# Antibody mutations at the surface of a DUF6894 domain

The target is a DUF6894 domain-containing protein from Nitrobacteraceae.

Target sequence: MAQYFLHLVDGDDVICDPEGSDLPSIAAAREQALLSAREILAEAIKLGMQRVPRFIVAVSEGGNEVAVIDVREIVPPILK

Starting Fv, with heavy chain (HC) and light chain (LC) each numbered sequentially: VH: EVQLVESGGGLVQPGGSLRLSCAASGFTFSDYDYVWVRQAPGKGLEWVAFINAKKGRGYYADTMKGRFTISRDNSKNTLYLQMNSLRAEDTAVYYCTRAEEYSMYQDVWGQGTLVTVSS VL: DIQMTQSPSSLSASVGDRVTITCSASSSRGLRYWYQQKPGKSPKPWIYRVSTLLSGVPSRFSGSGSGTDFTLTISSLQPEDFATYYCQHVFAPVFTFGQGTKVEIK

Co-folded model of the target and the binder:
């Protein structure tokens, strides 16, 4: 288990995850970031939001980026 | 009215231990994250440790890992830095700081407490 | 780990000069801030998220940046601007300061 921090990033607009998550691997951190991106998109649709963060960036405890999810790229092409 | 006040600095021998305290007032202590930052005489600022408000988990710069422990007591509105196995290069003014929620910059600083590690 | 390079380490300039201080981070992401520290005082937060001046900061200060680089500029240096300026990069749980730039007025 290791600590990963899933930050919401859109240029200089960053919402830090100060709490972090205990996850067993980098692959698990990537999966969590994907799930979070899907949740963000679903909530945006539900609430009629016009903007979502561009990226979710998973950061290890040492400060290294281990995954970058482009939130717009996980939208199925038929919905774009 | 928002204040952070450090105490507990002083002269200590190499290999010794010291606990710094930081008393908070004028805001709800348990709502914030905290960061210790140090500054050796004539040198720049260096991050030491970070404590997350919700979990109370500490994170450390690599050179402090295993030697320093950040902690807090919400009932006393007090942040702590336990420093063990002190070395000469740990000589610095130690600042207690409050991290702004989600932005994480140090919006409140104490006046600092001097730690001198010398034979 | 994030590497921060701040330049210059010191400078001397005349009142009225335009002064620019540069930081380069090893990552293009994260939060980026500036602090001002006067001798014998604690640092003060100065510029928020690259370009937003914090309360009480004179309008002669500005911040800008893109990619890995960001700058603090003083358009017309004043005697009260004598201080050391630090850049900072934050990607929780890691905080990294630049080494500082001492600004002296001549």
């Amino acid at each position: 288990m290791a600590q990963y921090f899933l930050h919401l990033v859109d240029g200089d607009d960053v919402i830090c995850d100060p709490e972090g998550s205990d996850l067993p691997s980098i692959a698990a951190a990537r999966e969590q970031a994907l799930l979070s991106a899907r949740e963000i998109l679903a909530e945006a649709i539900k609430l009629g939001m016009q903007r979502v963060p561009r990226f979710i960036v998973a950061v290890s405890e040492g400060g290294n980026e281990v995954a970058v999810i482009d939130v717009r790229e996980i939208v199925p092409p038929i919905l774009k | 009215e928002v204040q952070l006040v450090e105490s507990g600095g002083g002269l200590v021998q190499p290999g010794g231990s010291l606990r710094l305290s930081c008393a908070a007032s004028g805001f709800t202590f348990s709502d914030y994250d905290y960061v210790w930052v140090r500054q050796a005489p004539g040198k720049g600022l260096e991050w030491v440790a970070f404590i997350n408000a919700k979990k109370g988990r500490g994170y450390y710069a690599d050179t402090m890992k295993g030697r320093f422990t950040i902690s807090r007591d919400n009932s006393k509105n007090t942040l702590y830095l336990q420093m063990n196995s002190l070395r000469a290069e740990d000589t610095a003014v130690y600042y207690c700081t409050r991290a702004e929620e989600y932005s994480m910059y140090q919006d409140v600083w104490g006046q600092g407490t001097l730690v001198t590690v010398s034979s | 780990d994030i590497q921060m390079t701040q330049s210059p380490s010191s400078l001397s300039a005349s009142v009225g000069d335009r002064v620019t201080i540069t930081c380069s981070a090893s990552s293009s992401r994260g939060l980026r801030y500036w602090y001002q520290q006067k001798p014998g005082k604690s640092p003060k937060p100065w510029i928020y998220r690259v370009s937003t001046l914090l309360s009480g900061v004179p309008s002669r200060f500005s911040g800008s940046g893109s990619g890995t680089d960001f700058t603090l500029t003083i358009s017309s240096l004043q005697p009260e601007d004598f201080a050391t300026y630090y850049c900072q990069h934050v990607f929780a749980p890691v905080f990294t300061f630049g080494q500082g730039t001492k600004v002296e007025i001549k």

All structures here are computed, and every change in binding is a prediction rather than a measurement.

## LC R29F and LC F91S

LC Arg29 lies in CDR-L1, resting on target Val57 and Val68 and forming a salt bridge with Glu65. LC Phe91, in CDR-L3, covers target His7, Val9, Val57, Val59 and Glu65. The variant is superior to the starting design by the score and becomes the current lead.

Phe29 takes over target His7, Val57 and Val59, while Ser91 hydrogen-bonds to the backbone of target Gly63. This largely nonpolar strand surface thus keeps an aromatic partner, now supplied by another loop. The pair may simply fit together better.

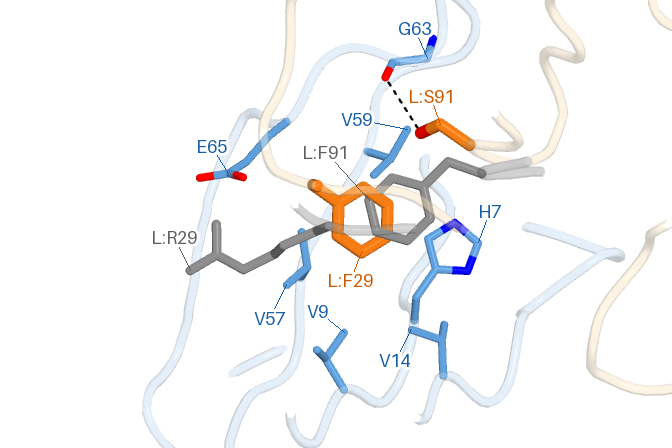
LC R29F and F91S near target His7, Val57, Val59 and Gly63, with old side chains gray, new ones orange and target residues blue. Each close-up shows one of several predicted models, with close polar atoms joined by dashes; some don't hold up in repeat predictions, and the text doesn't count them.

## HC E100L and LC F29R

HC Glu100, in CDR-H3, has no lasting contact with the target, and LC Phe29 lies against target His7, Val57 and Val59. The score leaves this variant level with the current lead, which stays.

Leu100 also makes no steady contact. Arg29 recovers the salt bridge to target Glu65 and touches Val9, Val57 and Val68. Arginine's long aliphatic stem and charged tip may make it a fair substitute for the ring.

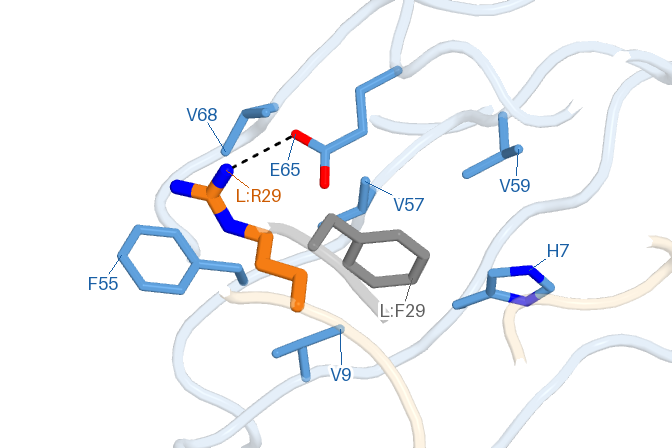
LC F29R among target His7, Val57, Val59, Glu65 and Val68.

## HC D33A and LC V50R

HC Asp33, in CDR-H1, touches target Pro18 and holds its negative charge close to Glu19. LC Val50, in CDR-L2, has no steady partner. By the score this variant is superior, and both mutations are carried forward.

Ala33 makes no regular contact, and Arg50 only grazes target Asp12. Relief of repulsion with Glu19 is a plausible reason, although added positive charge near an acidic loop could also contribute.

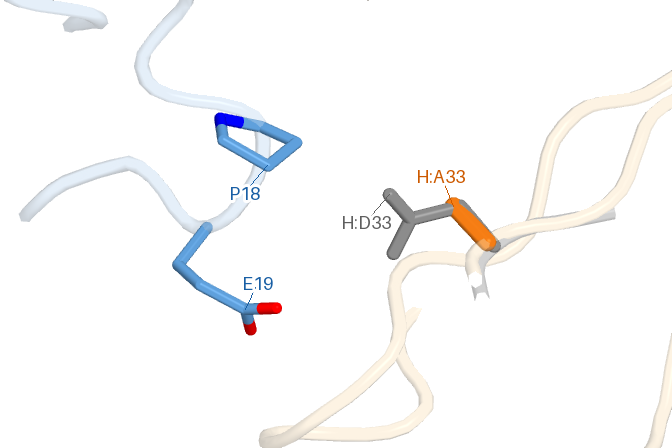
HC D33A beside target Pro18 and Glu19.

## HC N52R

HC Asn52, in CDR-H2, lies against target Glu19 and hydrogen-bonds to the backbone of both Pro18 and Glu19. With arginine here, the variant is far inferior by the score.

Arg52 keeps the bond to Glu19 but loses the one to Pro18, and backbone bonds from HC Ala53 and Lys55 to Glu19 disappear. The long side chain probably disturbs the close fit of the two loops, despite its complementary charge.

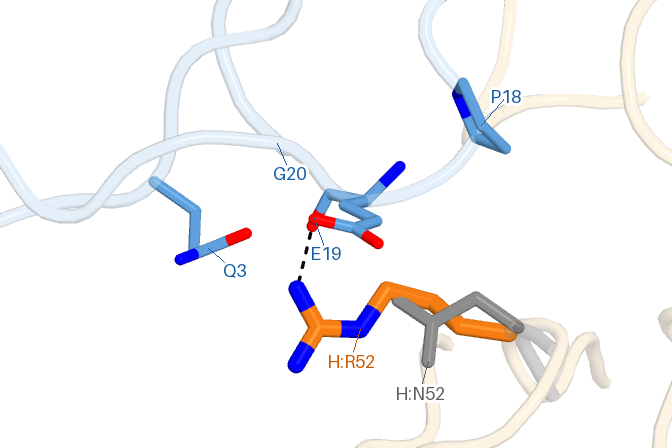
HC N52R with target Pro18, Glu19 and Gly20.

## HC N52S and HC Y102R

Here a smaller residue replaces HC Asn52, the partner of target Pro18 and Glu19. HC Tyr102, in CDR-H3, pairs backbone to backbone with target Cys16. The score rates the combination inferior to the current lead.

Ser52 hydrogen-bonds to Glu19 but no longer to Pro18. Arg102 preserves the backbone pairing and adds contact with target Ile15. Serine's short reach is a likely cause, though arginine may share the cost.

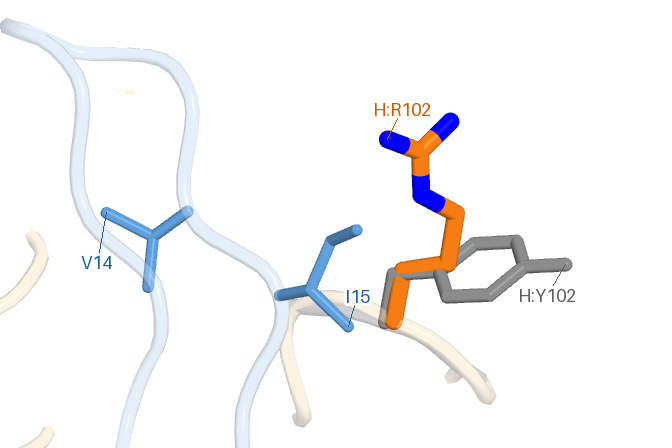
HC Y102R next to target Val14 and Ile15.

## HC K55L and LC R49Y

HC Lys55, in CDR-H2, rests on target Glu19 and bonds to the Gly20 backbone. LC Arg49, in CDR-L2, bonds to the backbone of target Asp12 and forms a salt bridge with Asp13. Replacing both gives a variant that is much inferior by the score.

Leu55 retains its Glu19 contacts, including a bond from its own backbone, but cannot donate a side-chain bond to Gly20. Tyr49 merely leans on Asp12. Removing two positive charges and their polar bonds from acidic loops probably explains the decline.

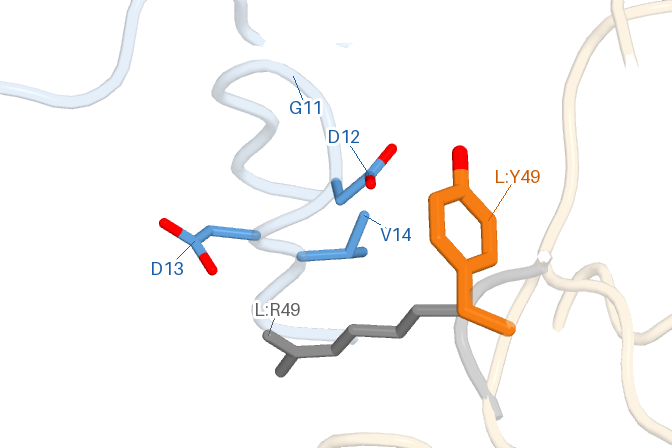
LC R49Y at target Asp12, Asp13 and Val14.

## HC F50S and HC Y59S

Two CDR-H2 rings are exchanged for serine. HC Phe50 touches target Pro18, while HC Tyr59 hydrogen-bonds to target Gln3 and covers Phe5 and Glu61. The resulting variant is inferior by a wide margin in the score.

Neither serine holds a target contact, and the backbone bond from LC Ala92 to target His7 is also lost. Such small side chains presumably leave a broad area unfilled.

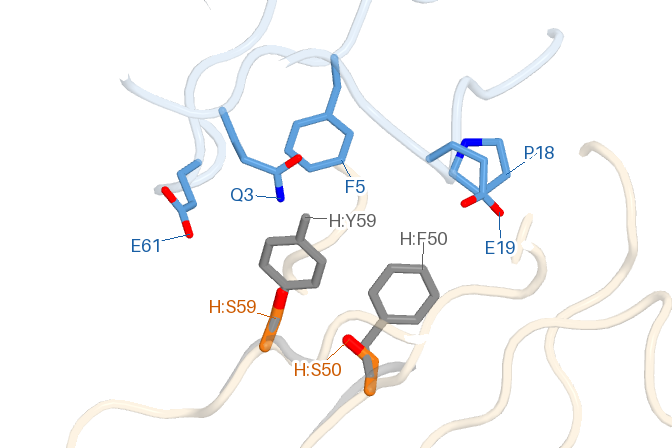
HC F50S and Y59S facing target Gln3, Phe5, Pro18 and Glu61.

## HC M104V and LC V94A

HC Met104, in CDR-H3, spans target Cys16 and Pro18. LC Val94, in CDR-L3, sits against target Gly62 and Gly63. Shortening both makes the variant markedly inferior by the score.

Val104 reaches only Cys16, and Ala94 just brushes Gly62. Both remain nonpolar, which suggests that reach matters at one or both sites.

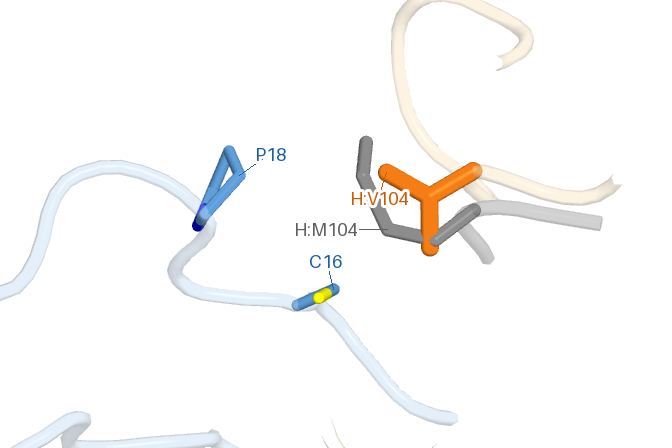
HC M104V with target Cys16 and Pro18.

## HC R57K and LC F29D

HC Arg57, in CDR-H2, lies along target Gln3 and forms a salt bridge with Asp22. LC Phe29 now contacts target His7, Val57, Val59 and Glu65. On the score, the variant is inferior to the current lead.

Lys57 keeps the Gln3 contact but loses the salt bridge despite its positive charge. Asp29 leaves the valines and brings a negative charge close to Glu65. Either change could account for the result.

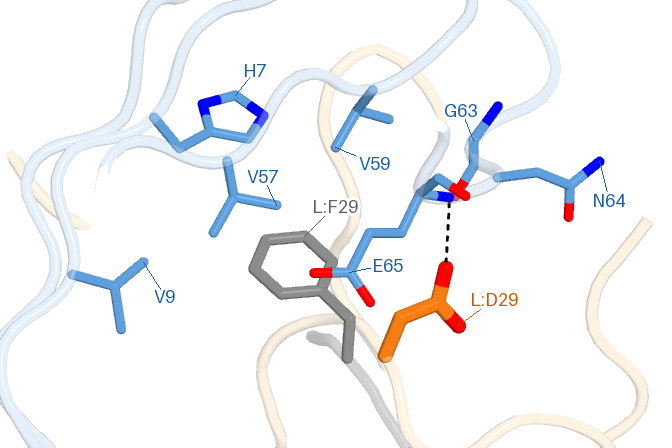
LC F29D near target His7, Val57, Val59 and Glu65.

## HC N52D

This mutation swaps the amide of HC Asn52, bonded to the backbone of target Pro18 and Glu19, for a carboxylate of similar shape. The score places the variant far below the current lead.

Asp52 still touches Glu19 but makes neither hydrogen bond, and HC Ala53 and Lys54 lose their backbone bonds to that residue. A carboxylate cannot donate to a backbone carbonyl and should repel Glu19. Together with the arginine and serine variants, this suggests a need for a donor of just the right length.

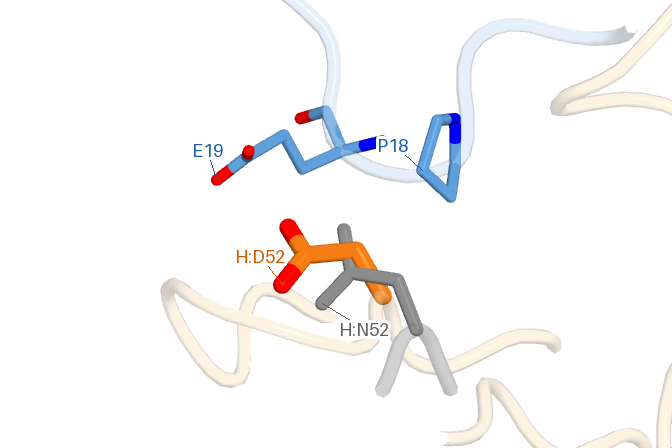
HC N52D beside target Pro18 and Glu19.

## LC L31G

LC Leu31, in CDR-L1, rests against target Val14. Removing its side chain yields a variant superior by the score, and this becomes the current lead.

Gly31 hardly meets Val14, but its neighbors rearrange. LC Phe29 trades target His7 and Val59 for Phe55 and Val68, LC Ser27 gains a hydrogen bond to target Glu65, and LC Ser91 loses its bond to Gly63. Glycine's small size and flexibility may let the loop settle more favorably.

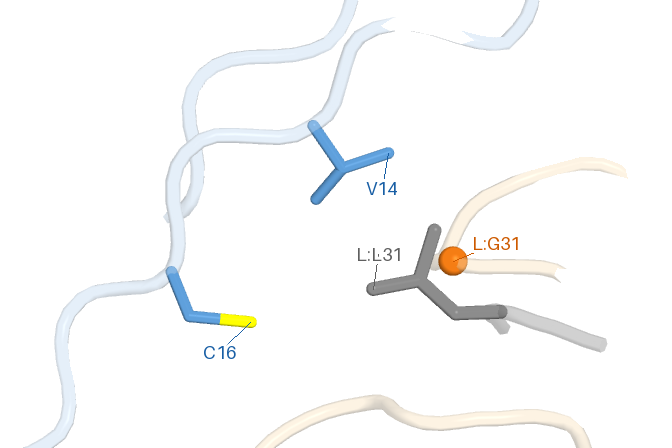
LC L31G near target Val14 and Cys16.

## LC F29T and LC S91Y

LC Phe29 covers target Phe55, Val57, Glu65 and Val68, whereas LC Ser91 only skims His7 and Val59. Moving the aromatic ring back to position 91 proves inferior by the score.

Tyr91 contacts His7, Val59 and Glu65, and both new residues hydrogen-bond to Glu65. Neither takes up Phe55, Val57 or Val68, so the new bonds apparently fail to repay the lost nonpolar contact.

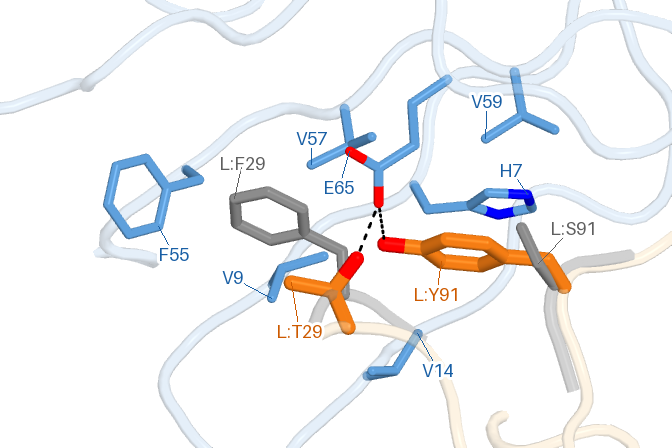
LC F29T and S91Y with target His7, Phe55, Val57, Val59 and Glu65.

## HC Y102F and LC R49V

HC Tyr102 holds target Cys16 through its backbone, and LC Arg49 forms a salt bridge with target Asp13. The variant scores about the same as the current lead and is not adopted.

Phe102 keeps the backbone bond and adds contact with target Ile15, while Val49 touches Asp12. The tyrosine hydroxyl and the salt bridge both look dispensable, although a gain at one site could mask a loss at the other.

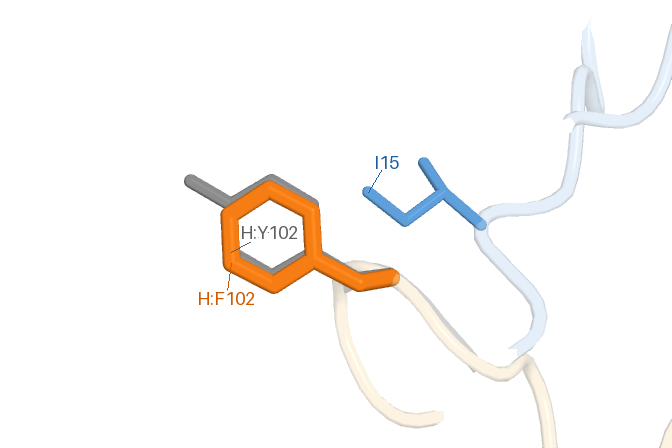
HC Y102F against target Ile15.

## HC F50L

HC Phe50, which touches target Pro18, is changed on its own to a smaller nonpolar residue. The score is essentially unchanged, and the current lead keeps phenylalanine.

Leu50 has no steady target contact, so the ring's contact with Pro18 seems to count for little. This points toward HC Y59S in the earlier double-serine variant, though serine at position 50 may cost more than leucine.

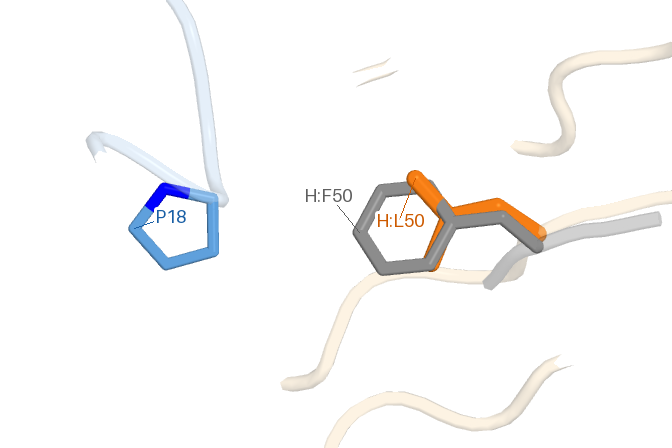
HC F50L near target Pro18.

## LC S27A and LC G31K

In CDR-L1, LC Ser27 hydrogen-bonds to target Glu65 and LC Gly31 scarcely touches Val14. Mutating the two produces a variant far inferior by the score.

Lys31 meets Val14 and bonds to the backbone of target Asp12, but Ala27 makes no steady contact. LC Phe29 slips off target Phe55 and Glu65, and LC Asp1 loses its backbone bond to target Asn64. Added bulk at position 31, the missing hydroxyl, or both probably unseat the loop.

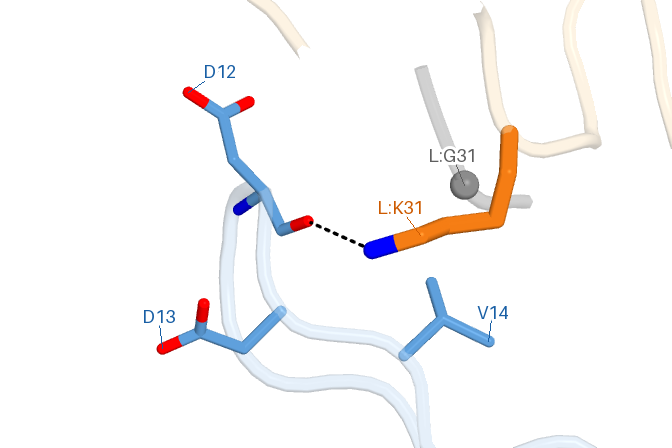
LC G31K beside target Asp12, Asp13 and Val14.

## LC R50A

In the current lead, LC Arg50 lies against target Asp12 and forms a salt bridge with it. The alanine variant is neither superior nor inferior by the score, so arginine remains.

Ala50 makes only glancing contact with Asp12. The bridge appears to add little, perhaps because LC Arg32 also pairs with that aspartate. By inference, HC D33A is the likelier source of the earlier gain shared with LC V50R.

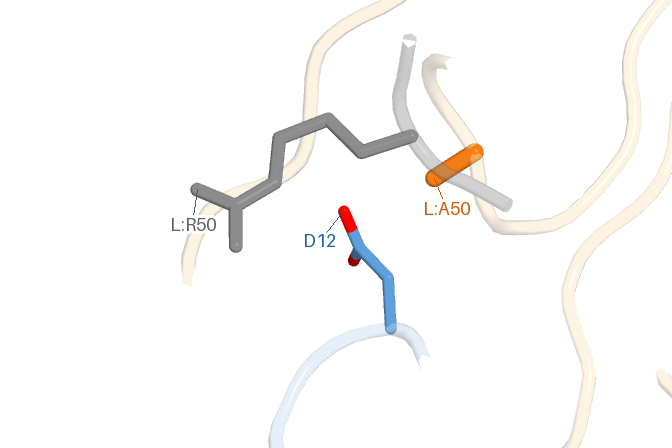
LC R50A next to target Asp12.

## HC F50R and LC S27H

HC Phe50 rests on target Pro18, and LC Ser27 bonds to target Glu65. With both mutations, the variant is greatly inferior by the score.

Arg50 bonds to the Pro18 backbone, while HC Asn52 loses its own bond there. His27 bonds to the backbone of target Gly63 and touches Glu65 without bonding to it. The new bonds may displace better ones, but the two effects cannot be separated.

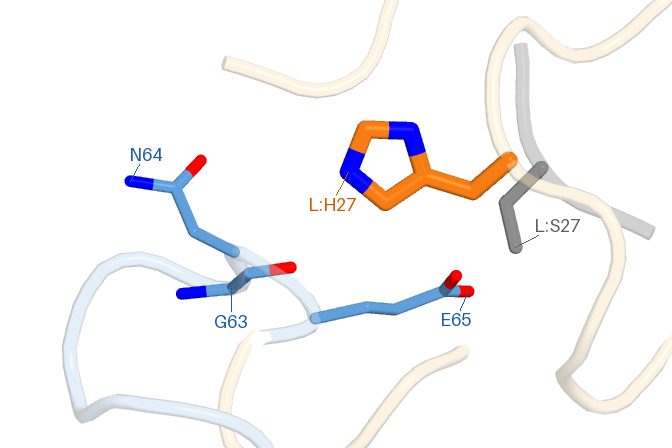
LC S27H with target Gly63, Asn64 and Glu65.

## The final design

The best design is the lead established by LC L31G, which also carries HC D33A and LC R29F, V50R and F91S. It is far superior to the starting design by the score, and its interface is predicted with confidence.

Final sequence: VH: EVQLVESGGGLVQPGGSLRLSCAASGFTFSDYAYVWVRQAPGKGLEWVAFINAKKGRGYYADTMKGRFTISRDNSKNTLYLQMNSLRAEDTAVYYCTRAEEYSMYQDVWGQGTLVTVSS VL: DIQMTQSPSSLSASVGDRVTITCSASSSFGGRYWYQQKPGKSPKPWIYRRSTLLSGVPSRFSGSGSGTDFTLTISSLQPEDFATYYCQHVSAPVFTFGQGTKVEIK

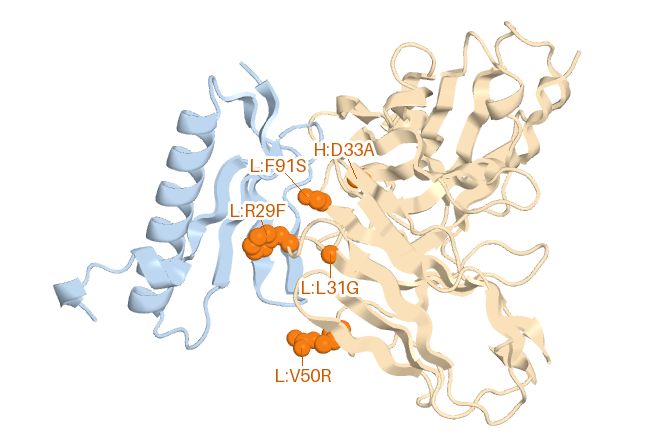
The final complex, with the target pale blue, the binder pale orange and side chains that differ from the start as orange spheres.

## What this target wants from a binder

At the target's Pro18–Gly20 loop, the predictions favor a close network of backbone hydrogen bonds from CDR-H2. Asparagine at HC 52 is the clearest requirement, and acidic side chains at HC 33 or 52, near target Glu19, are best avoided.

On the target's strands, the favored arrangement is a large side chain with nonpolar surface at LC 29, phenylalanine or possibly arginine, with serine at LC 91 and glycine at LC 31. Short polar residues at LC 29 appear only in inferior variants.

Paired mutations give less certain support for keeping HC Tyr59 over target Phe5, HC Met104 across Cys16 and Pro18, and LC Val94 against Gly62 and Gly63. The same holds for the polar links from HC Lys55 to target Gly20, HC Arg57 to Asp22 and LC Ser27 to Glu65.

HC 50 accepts phenylalanine or leucine, and HC 102 keeps its backbone bond to target Cys16 with each side chain tried. The salt bridges from LC 49 and 50 appear individually optional. Overall, the predictions favor well-fitted loops and covered nonpolar surface over added charge or bulk that disturbs existing hydrogen bonds.